Side-chain swaps in an antibody Fv directed at a Cardiobacterium ArsC family protein

This site on an ArsC family protein from Cardiobacterium poses a problem of mixed chemistry. Its largely helical surface sets alanines, leucines and a tyrosine among acidic and basic side chains, so a binder has to cover nonpolar patches while leaving nearby charges paired or in water.

Target sequence: MKLYGIPTCDSVRKARRILDQRGAHYQYIDLRQNPPDDALLRDWFARFGSALVNKRSTTYREHKAAVLAAEAAGDDALIALLHKYPTLIKRPVISRDDDVWLGLNVPPLQSP

Starting Fv: VH: QVQLVQSGAEVKKPGASVKVSCKGSGYNFLYYAIHWVRQAPGQRLEWIGEIVALLNTTKYNQKFKGRVTLTVDISASTAYMELSSLRSEDTAVYYCARSNIFSLPDYFDIWGQGTLVTVSS VL: DVVMTQSPLSLPVTPGEPASISCRSSQSVLKFYGYNELNWYLQKPGQSPQLLIYGASNRFSGVPDRFSGSGSGTDFTLKISRVEAEDVGVYYCMQRDYNSYTFGQGTKVEIK

Structure prediction before any mutation:
Amino acid sequence: MKLYGIPTCDSVRKARRILDQRGAHYQYIDLRQNPPDDALLRDWFARFGSALVNKRSTTYREHKAAVLAAEAAGDDALIALLHKYPTLIKRPVISRDDDVWLGLNVPPLQSP
Amino acid sequence: QVQLVQSGAEVKKPGASVKVSCKGSGYNFLYYAIHWVRQAPGQRLEWIGEIVALLNTTKYNQKFKGRVTLTVDISASTAYMELSSLRSEDTAVYYCARSNIFSLPDYFDIWGQGTLVTVSS
Amino acid sequence: DVVMTQSPLSLPVTPGEPASISCRSSQSVLKFYGYNELNWYLQKPGQSPQLLIYGASNRFSGVPDRFSGSGSGTDFTLKISRVEAEDVGVYYCMQRDYNSYTFGQGTKVEIK
């Protein structure tokens, strides 16, 4: 299981705490140091579309103009923006086998 | 006409600071990153850093960490580079250049005319 | 950090003759959407750099078709099929990764 995020992000800290308390085995991947490659980002975009963009209230206000401009220019512009500035990717992203999840309300983080 | 126009040449003493301006015109300033690149006499081009106004982000070449500050005035469509604690080795022509934040690959299509900064005792 | 190595560093040419400039990266250049993050610039005497080739092989708008770029991975080449007097100057390759941009040493092309 892989967990992608930013170490100082509250949602990522919460996800890691949940997994650690369960003794789950996962690889943590820092999006700033190890951004997704083209194949991986295209896979995430195919699954989530524009929902892949971080639209939290505070972050969305800071990046709203860029996101709206990229959406108006089309999917390739939005993907290019995420490649250049991977901190715009909504987090956490969690992958296990062929499954990929986005955010905190996701099966790997919920009680069985 | 798309252009980047930089402030004039500067002569500074060691230990001083310099602030170079770069004004963009003829395009949407918010859709482009501004990069700063310098060239010492007879030397290669050297990237200093990037500022993206729309994202409120900066990136810096680690060589200049702690000495360089990039800022922008969106209403004036102007980027600034401030380099502090100047040394004689900082004598160079300083360029600004833009790159489209929505395009790949990342390339610098428009450059400023350059600003000569001379650091001498 | 990535090191970009150009050869030759000095290239005297006769007008009408071909020229070839090599650029080697110490690590594989990033590739997105099939585009290598490698670009070529020309700095004519007394001028700012100008873009020639982007994505290793794509001529920028207004660049004559005598200029061509090729390569992938770590090895890239700029070719001028027939050098003209206006082509004199210093040629730089540039790569980017997620955190920085790196230029080669430059290749000075001059008329002999």
């Amino acid at each position: 299981m892989k967990l992608y995020g930013i170490p100082t992000c509250d949602s990522v800290r919460k996800a890691r705490r949940i997994l650690d308390q369960r003794g789950a085995h996962y690889q943590y991947i820092d999006l700033r140091q190890n951004p997704p490659d083209d194949a991986l980002l295209r896979d995430w975009f195919a699954r989530f579309g524009s929902a892949l963009v971080n639209k939290r209230s505070t972050t969305y206000r800071e990046h709203k103009a860029a996101v709206l401009a990229a959406e108006a220019a089309g999917d390739d512009a939005l993907i290019a923006l995420l490649h250049k500035y991977p901190t715009l990717i909504k987090r956490p992203v969690i992958s296990r086998d062929d499954d990929v999840w986005l955010g905190l309300n996701v099966p790997p983080l919920q009680s069985p | 006409q798309v252009q980047l126009v930089q402030s004039g040449a500067e002569v500074k003493k060691p230990g001083a600071s310099v602030k170079v301006s770069c004004k963009g015109s003829g395009y949407n300033f918010l859709y482009y990153a501004i990069h700063w690149v310098r060239q010492a006499p007879g030397q290669r081009l050297e990237w200093i850093g990037e500022i993206v106004a729309l994202l409120n982000t900066t990136k810096y070449n680690q060589k200049f960490k702690g000495r360089v500050t990039l800022t922008v005035d969106i209403s004036a469509s102007t980027a600034y580079m401030e380099l502090s604690s100047l040394r004689s080795e900082d004598t160079a022509v300083y360029y600004c250049a833009r790159s489209n934040i929505f395009s790949l690959p990342d390339y610098f299509d428009i450059w400023g005319q350059g600003t000569l900064v001379t650091v001498s005792s | 950090d990535v090191v970009m190595t150009q050869s030759p560093l000095s290239l005297p040419v006769t007008p009408g003759e071909p020229a070839s400039i090599s650029c080697r990266s110490s690590q594989s250049v990033l590739k997105f959407y099939g585009y290598n993050e490698l670009n070529w610039y020309l700095q004519k005497p007394g001028q700012s750099p100008q873009l020639l080739i982007y994505g290793a092989s794509n001529r920028f708008s207004g660049v004559p078709d005598r200029f061509s770029g090729s390569g992938s991975g770590t090895d890239f080449t700029l070719k001028i099929s027939r050098v003209e007097a206006e082509d004199v100057g210093v040629y730089y390759c540039m790569q980017r990764d997620y955190n920085s941009y790196t230029f080669g040493q430059g290749t000075k092309v001059e008329i002999k």

All structures and outcomes here are computational predictions, and none has been checked by experiment. Residues are numbered sequentially along each chain, not by an antibody scheme.

In the starting model, heavy-chain CDR-H2 gathers around target Tyr85, CDR-H3 lies across target Leu81 and Lys84, and the light-chain loops reach target Pro35, Arg42 and His83. Each variant is made from, and compared with, the best design so far, called the template.

1. Light-chain Tyr33Phe gives higher predicted affinity than the starting Fv. In CDR-L1, the tyrosine rests against target Arg42 and Ile79, whereas the phenylalanine meets Asp38 and Arg42, and neighboring light-chain Phe32 gains contact with target Asp37. Removing the hydroxyl may let the loop settle more comfortably. This variant becomes the template.

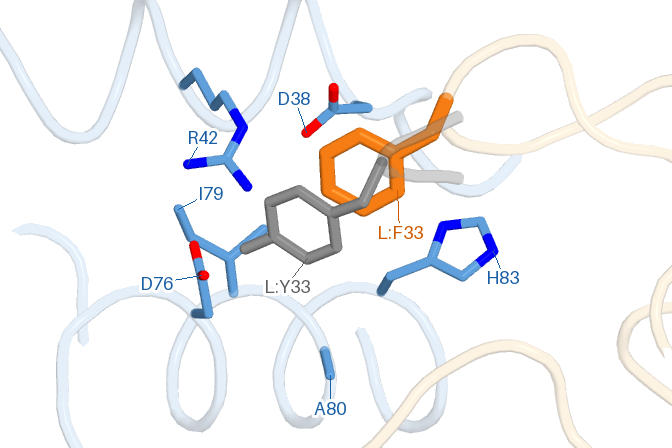
Light-chain Tyr33Phe, with the old side chain in gray, the new one in orange, and target residues including Asp38, Arg42 and Ile79 in blue. Here and below, any dashes link polar atoms that lie close in one sampled model; a bond that most other predictions lack is treated as absent in the text.

2. With heavy-chain Glu50Leu, predicted affinity is much lower. The CDR-H2 glutamate forms a hydrogen bond with target Tyr85, which a leucine side chain cannot do. The variant cannot be placed reliably on the target, so blaming the missing bond is an inference from the template.

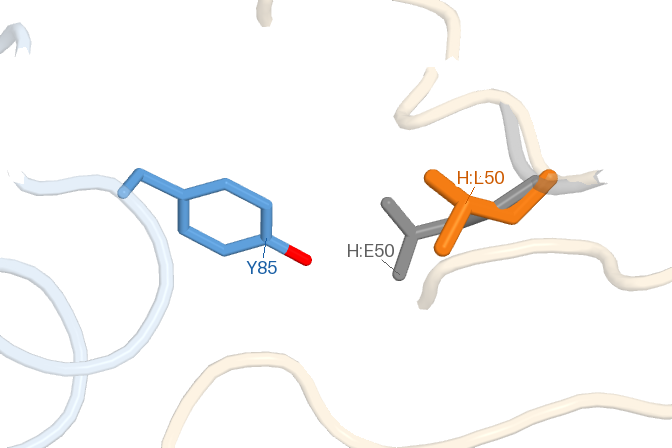
Heavy-chain Glu50Leu beside target Tyr85, with the variant superimposed on the template's pose.

3. Light-chain Tyr98Glu, in CDR-L3, lowers predicted affinity sharply. The tyrosine lies against target Arg32 and Pro35, while the glutamate's position is uncertain. Although a carboxylate could in principle pair with that arginine, the result suggests that a broad ring suits this loop better than a negative charge.

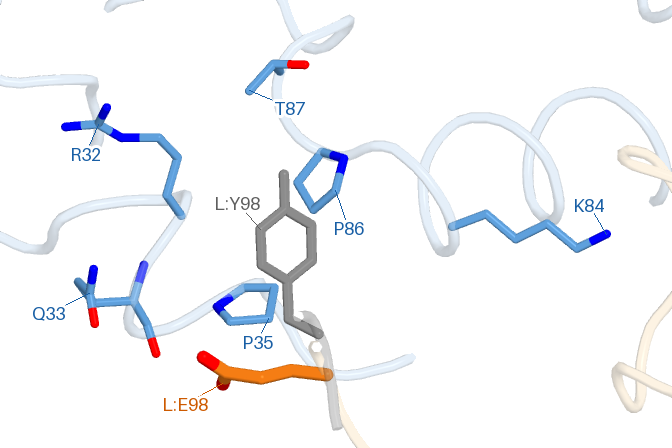
Light-chain Tyr98Glu with target Arg32, Gln33, Pro35 and Lys84.

4. Heavy-chain Glu50Phe leaves predicted affinity far below the template's. No dependable binding geometry emerges, and so there is no evidence that stacking can replace the hydrogen bond to target Tyr85. With both leucine and phenylalanine disfavored, this position appears to need a polar partner for the tyrosine.

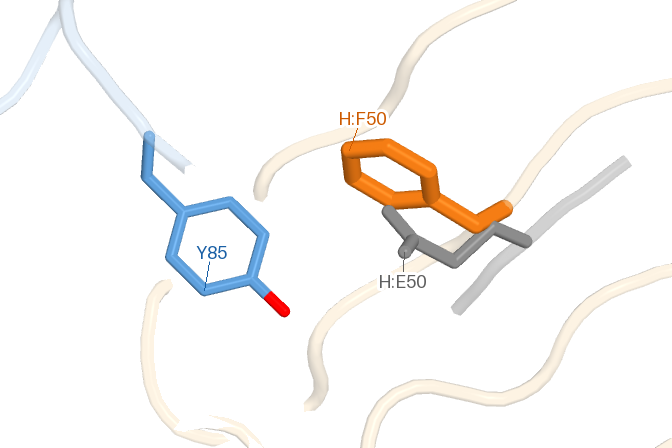
Heavy-chain Glu50Phe next to target Tyr85.

5. For heavy-chain Leu104Phe + light-chain Phe32Lys, predicted affinity is lower. The new CDR-H3 phenylalanine keeps the leucine's contacts with target Ala80, His83 and Lys84. Light-chain Phe32, however, spans target Asp37, Asp38, Ile79 and His83, and its replacement only grazes Pro35. Heavy-chain Lys59 also loses a hydrogen bond to the backbone of target Lys84. The lost light-chain packing is a plausible cause, though neither swap is tested alone.

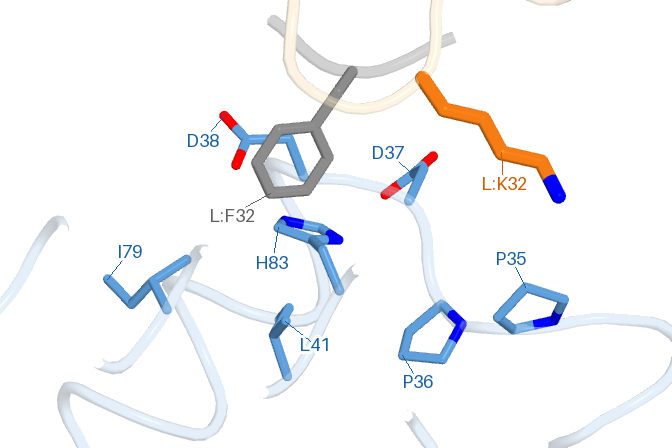
Light-chain Phe32Lys among target Pro35, Asp37, Asp38, Ile79 and His83.

6. A large drop in predicted affinity follows heavy-chain Leu55Tyr. This CDR-H2 leucine nestles against target Tyr85 and Leu88 and makes a backbone hydrogen bond with target His63. The variant's contacts cannot be assigned, but a longer, rigid ring with a polar tip may not fit the space that leucine fills.

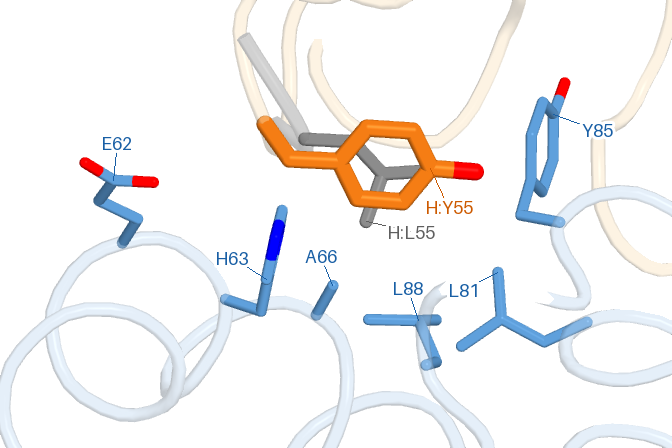
Heavy-chain Leu55Tyr overlaid on the template's pose, near target His63, Tyr85 and Leu88.

7. Heavy-chain Ile101Lys also has much lower predicted affinity. From CDR-H3, the isoleucine covers target Leu81 and Tyr85. The model finds no convincing placement for the variant; lysine would presumably carry a charge into this nonpolar contact and pay for shedding its water.

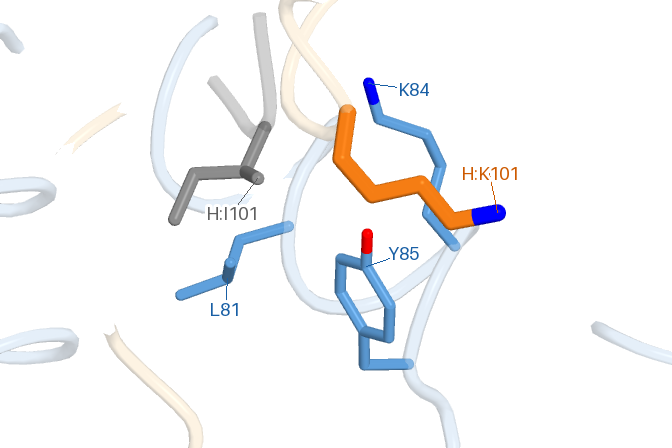
Heavy-chain Ile101Lys superimposed on the template's pose, with target Leu81, Lys84 and Tyr85.

8. Heavy-chain Ser103Asn + light-chain Phe33Gly leaves predicted affinity about the same, and the template is retained. Asparagine preserves the CDR-H3 serine's backbone hydrogen bond with target Lys84. Glycine gives up the ring's packing against target Asp38 and Arg42, merely brushing the aspartate. Unless the swaps offset each other, that ring seems dispensable.

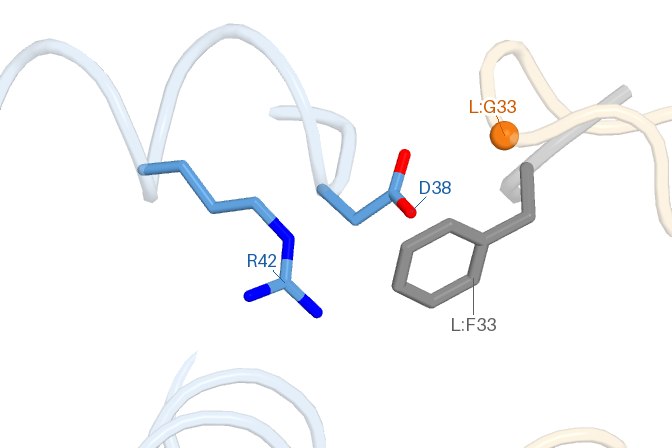
Light-chain Phe33Gly opposite target Asp38 and Arg42.

9. After heavy-chain Phe102Val, predicted affinity is far lower. The CDR-H3 phenylalanine lies over target Ala69, Ala70 and Leu81, where small alanine side chains leave room for a large ring. Valine is also hydrophobic but probably too short to cover this patch, although its modelled position is too uncertain to show this.

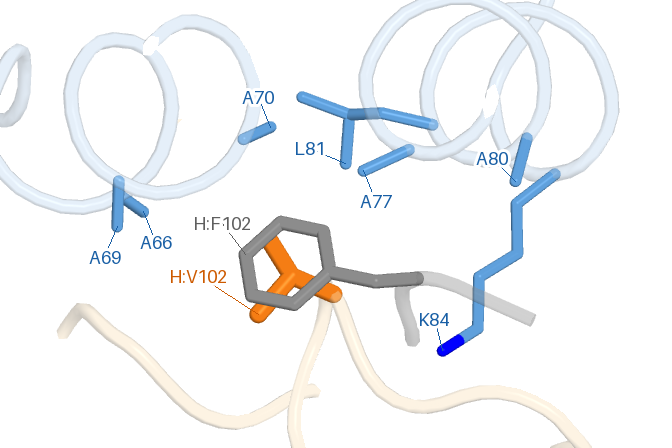
Heavy-chain Phe102Val with target Ala66, Ala69, Ala70, Ala77 and Leu81.

10. Light-chain Phe32His + light-chain Tyr98Asp lowers predicted affinity. Histidine keeps contact with target Asp37 and adds Ala39, but lets go of Asp38, Ile79 and His83. Aspartate retains only a marginal contact with target Pro35, in place of the tyrosine's packing against Arg32 and Pro35. Both swaps reduce nonpolar coverage, and either could account for the decline.

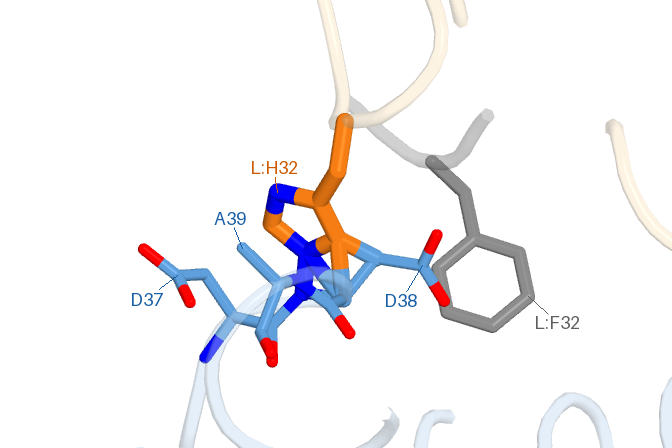
Light-chain Phe32His near target Asp37, Asp38 and Ala39, with the template superimposed on the variant's pose.

11. Combining heavy-chain Glu50Val + light-chain Phe32Arg makes predicted affinity much lower. The pair removes both the carboxylate that bonds to target Tyr85 and the ring that reaches target Ile79 and His83, and no trustworthy complex results. The earlier swaps of heavy-chain Glu50 suggest that valine could suffice for the loss, leaving the arginine's share unknown.

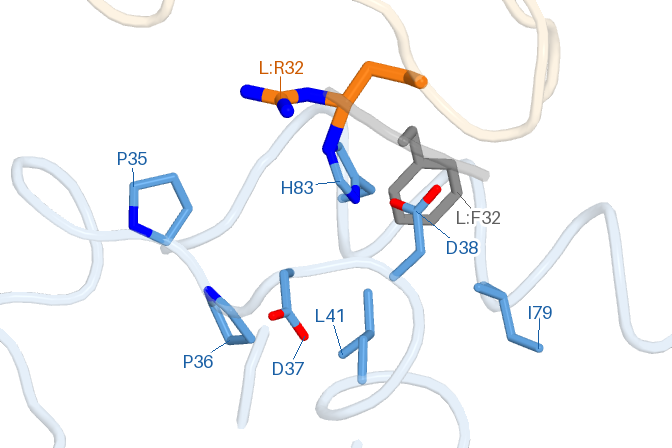
Light-chain Phe32Arg with target Asp37, Asp38, Leu41, Ile79 and His83.

12. With heavy-chain Leu104Asp + light-chain Phe33Arg, predicted affinity is essentially unchanged, and neither swap is kept. The aspartate still touches target Ala80 but loses His83 and Lys84. The arginine forms a salt bridge with target Asp38, contacts Asp76 and Ile79, and donates a hydrogen bond to the Asp76 backbone. It also brings positive charge close to target Arg42, against which the phenylalanine rested. These gains and costs may cancel.

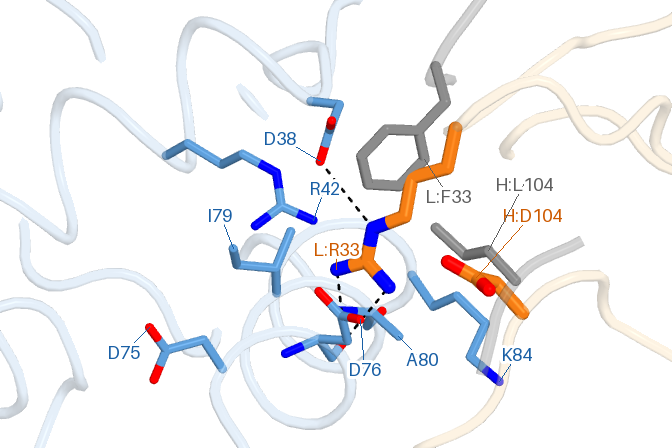
Light-chain Phe33Arg + heavy-chain Leu104Asp with target Asp38, Arg42, Asp76, Ile79, Ala80 and Lys84.

13. Light-chain Phe33Asn roughly matches the template in predicted affinity and is not adopted. Asparagine makes no persistent target contact, so the packing against target Asp38 and Arg42 is lost at little apparent cost. The gain in variant 1 is therefore hard to explain by the ring's own contacts.

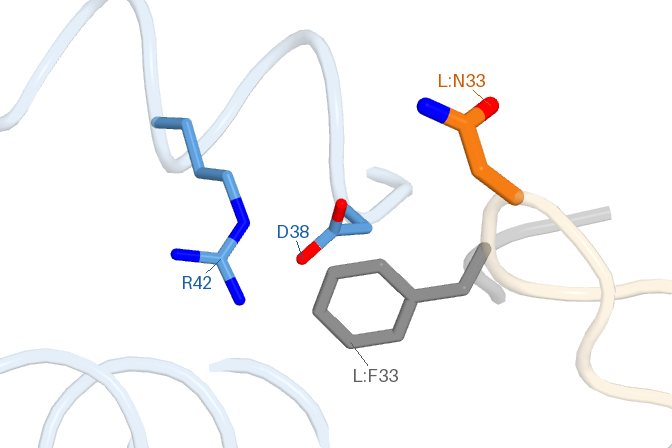
Light-chain Phe33Asn beside target Asp38 and Arg42.

14. Heavy-chain Leu55Arg + heavy-chain Ser103Gly brings a steep fall in predicted affinity. The variant has no well-defined bound arrangement. Arginine would put a long, charged side chain where leucine meets target Tyr85 and Leu88, while glycine could loosen the loop that bonds to target Lys84. The first explanation agrees with variant 6, but the effects cannot be separated.

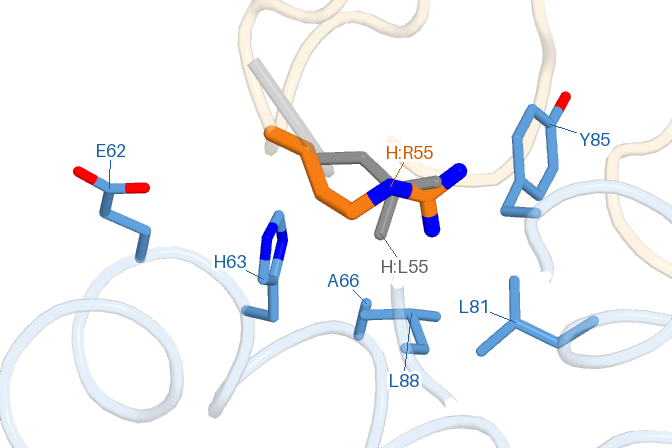
Heavy-chain Leu55Arg overlaid on the template's pose, with target Glu62, His63, Tyr85 and Leu88.

15. With light-chain Asn99Phe, predicted affinity is higher. The CDR-L3 asparagine scarcely reaches target Arg32, whereas phenylalanine lies against both Arg32 and Gln33. Long polar side chains offer hydrocarbon stems and flat ends that can support a ring. This added packing apparently outweighs the loss of the heavy-chain Lys59 hydrogen bond to the target Lys84 backbone and of the light-chain Tyr98 contact with target Pro35. The swap joins light-chain Tyr33Phe in the template.

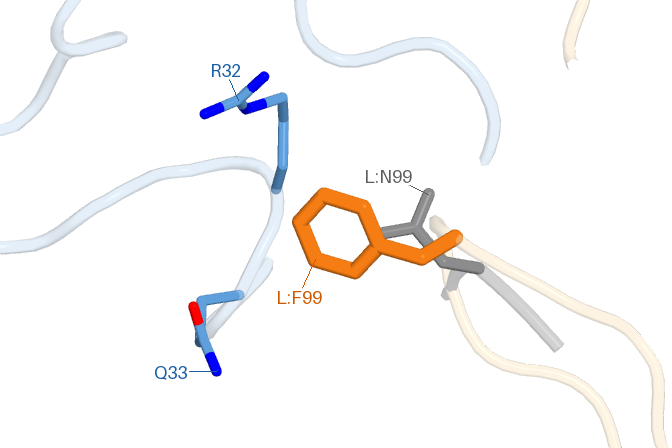
Light-chain Asn99Phe alongside target Arg32 and Gln33.

16. Heavy-chain Thr57Ile + heavy-chain Leu104Lys gives much lower predicted affinity than the updated template. In CDR-H2, isoleucine reaches target Tyr85, where threonine has no lasting contact. Lysine keeps target Ala80 but loses His83 and Lys84, and light-chain Phe32 parts from target Asp37. Aspartate shed the same contacts as this lysine without a net penalty in variant 12, so repulsion from target Lys84 is a possible cause, although the accompanying swaps differ.

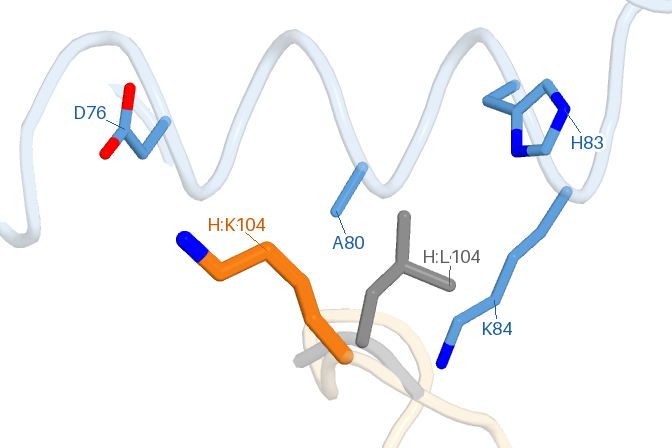
Heavy-chain Leu104Lys with target Asp76, Ala80, His83 and Lys84.

17. Heavy-chain Thr57Ile + light-chain Glu37Gln raises predicted affinity, and both swaps enter the template. Isoleucine again adds contact with target Tyr85. The CDR-L1 glutamate only skims target His83, and the neutral glutamine has no consistent target partner. Nearby, heavy-chain Lys59 regains its bond to the target Lys84 backbone and touches Tyr85, while heavy-chain Ile101 gains a backbone hydrogen bond with target Lys84. In exchange, heavy-chain Leu104 leaves target His83 and Lys84, and light-chain Phe32 leaves target Asp37. Closer enclosure of the target tyrosine may explain the gain, but neither swap can be credited alone. The result does point to lysine as the likelier liability in variant 16.

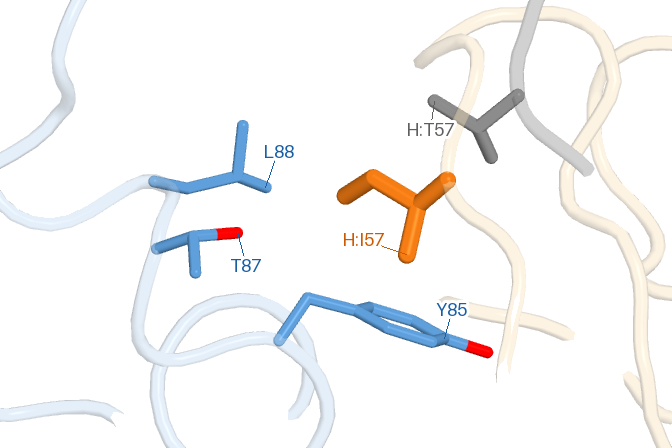
Heavy-chain Thr57Ile with target Tyr85, Thr87 and Leu88.

The best design overall is variant 17, which carries heavy-chain Thr57Ile and light-chain Tyr33Phe + Glu37Gln + Asn99Phe. Its predicted affinity is much higher than that of the starting Fv, and its interface is modelled with moderate confidence.

Final Fv: VH: QVQLVQSGAEVKKPGASVKVSCKGSGYNFLYYAIHWVRQAPGQRLEWIGEIVALLNITKYNQKFKGRVTLTVDISASTAYMELSSLRSEDTAVYYCARSNIFSLPDYFDIWGQGTLVTVSS VL: DVVMTQSPLSLPVTPGEPASISCRSSQSVLKFFGYNQLNWYLQKPGQSPQLLIYGASNRFSGVPDRFSGSGSGTDFTLKISRVEAEDVGVYYCMQRDYFSYTFGQGTKVEIK

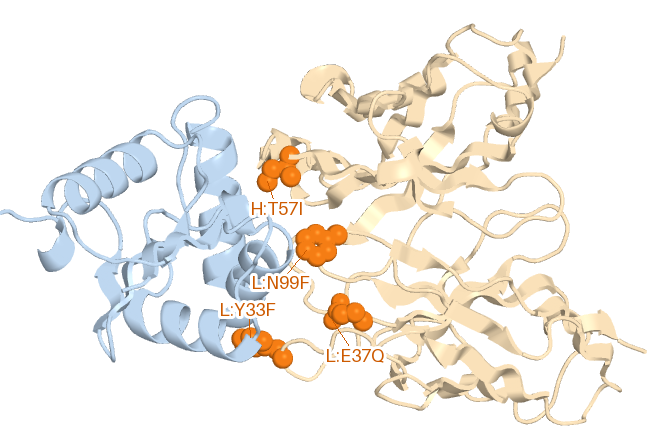
The whole final complex, with the target in pale blue, the binder in pale orange, and side chains that differ from the start as orange spheres.

The predictions favor a binder centered on target Leu81, Lys84 and Tyr85. Heavy-chain Glu50 supplies a hydrogen bond to the target tyrosine, and aliphatic side chains surround it: heavy-chain Leu55 and Ile101, with Val52 and Ile57 contributing contacts not tested singly. Heavy-chain position 102 appears to need a large nonpolar group such as phenylalanine over the target's alanine-rich patch, while backbone hydrogen bonds tie CDR-H3 to target Lys84.

On the light-chain side, the predictions favor aromatic residues at 98 and 99, facing the target loop from Arg32 to Pro35, and probably phenylalanine at 32, although that evidence comes only from paired swaps. Light-chain position 33 is permissive, with phenylalanine preferred to tyrosine but asparagine serving about as well.

The changes to avoid are nonpolar replacements for heavy-chain Glu50, bulkier residues at heavy-chain 55, a small side chain at heavy-chain 102, an acid at light-chain 98, and positive charge at heavy-chain 101 and probably 104. Despite the target's many charged residues, no variant that introduces a charge has higher predicted affinity. The models instead favor keeping the polar anchor on target Tyr85 and extending nonpolar contact from positions that previously made little.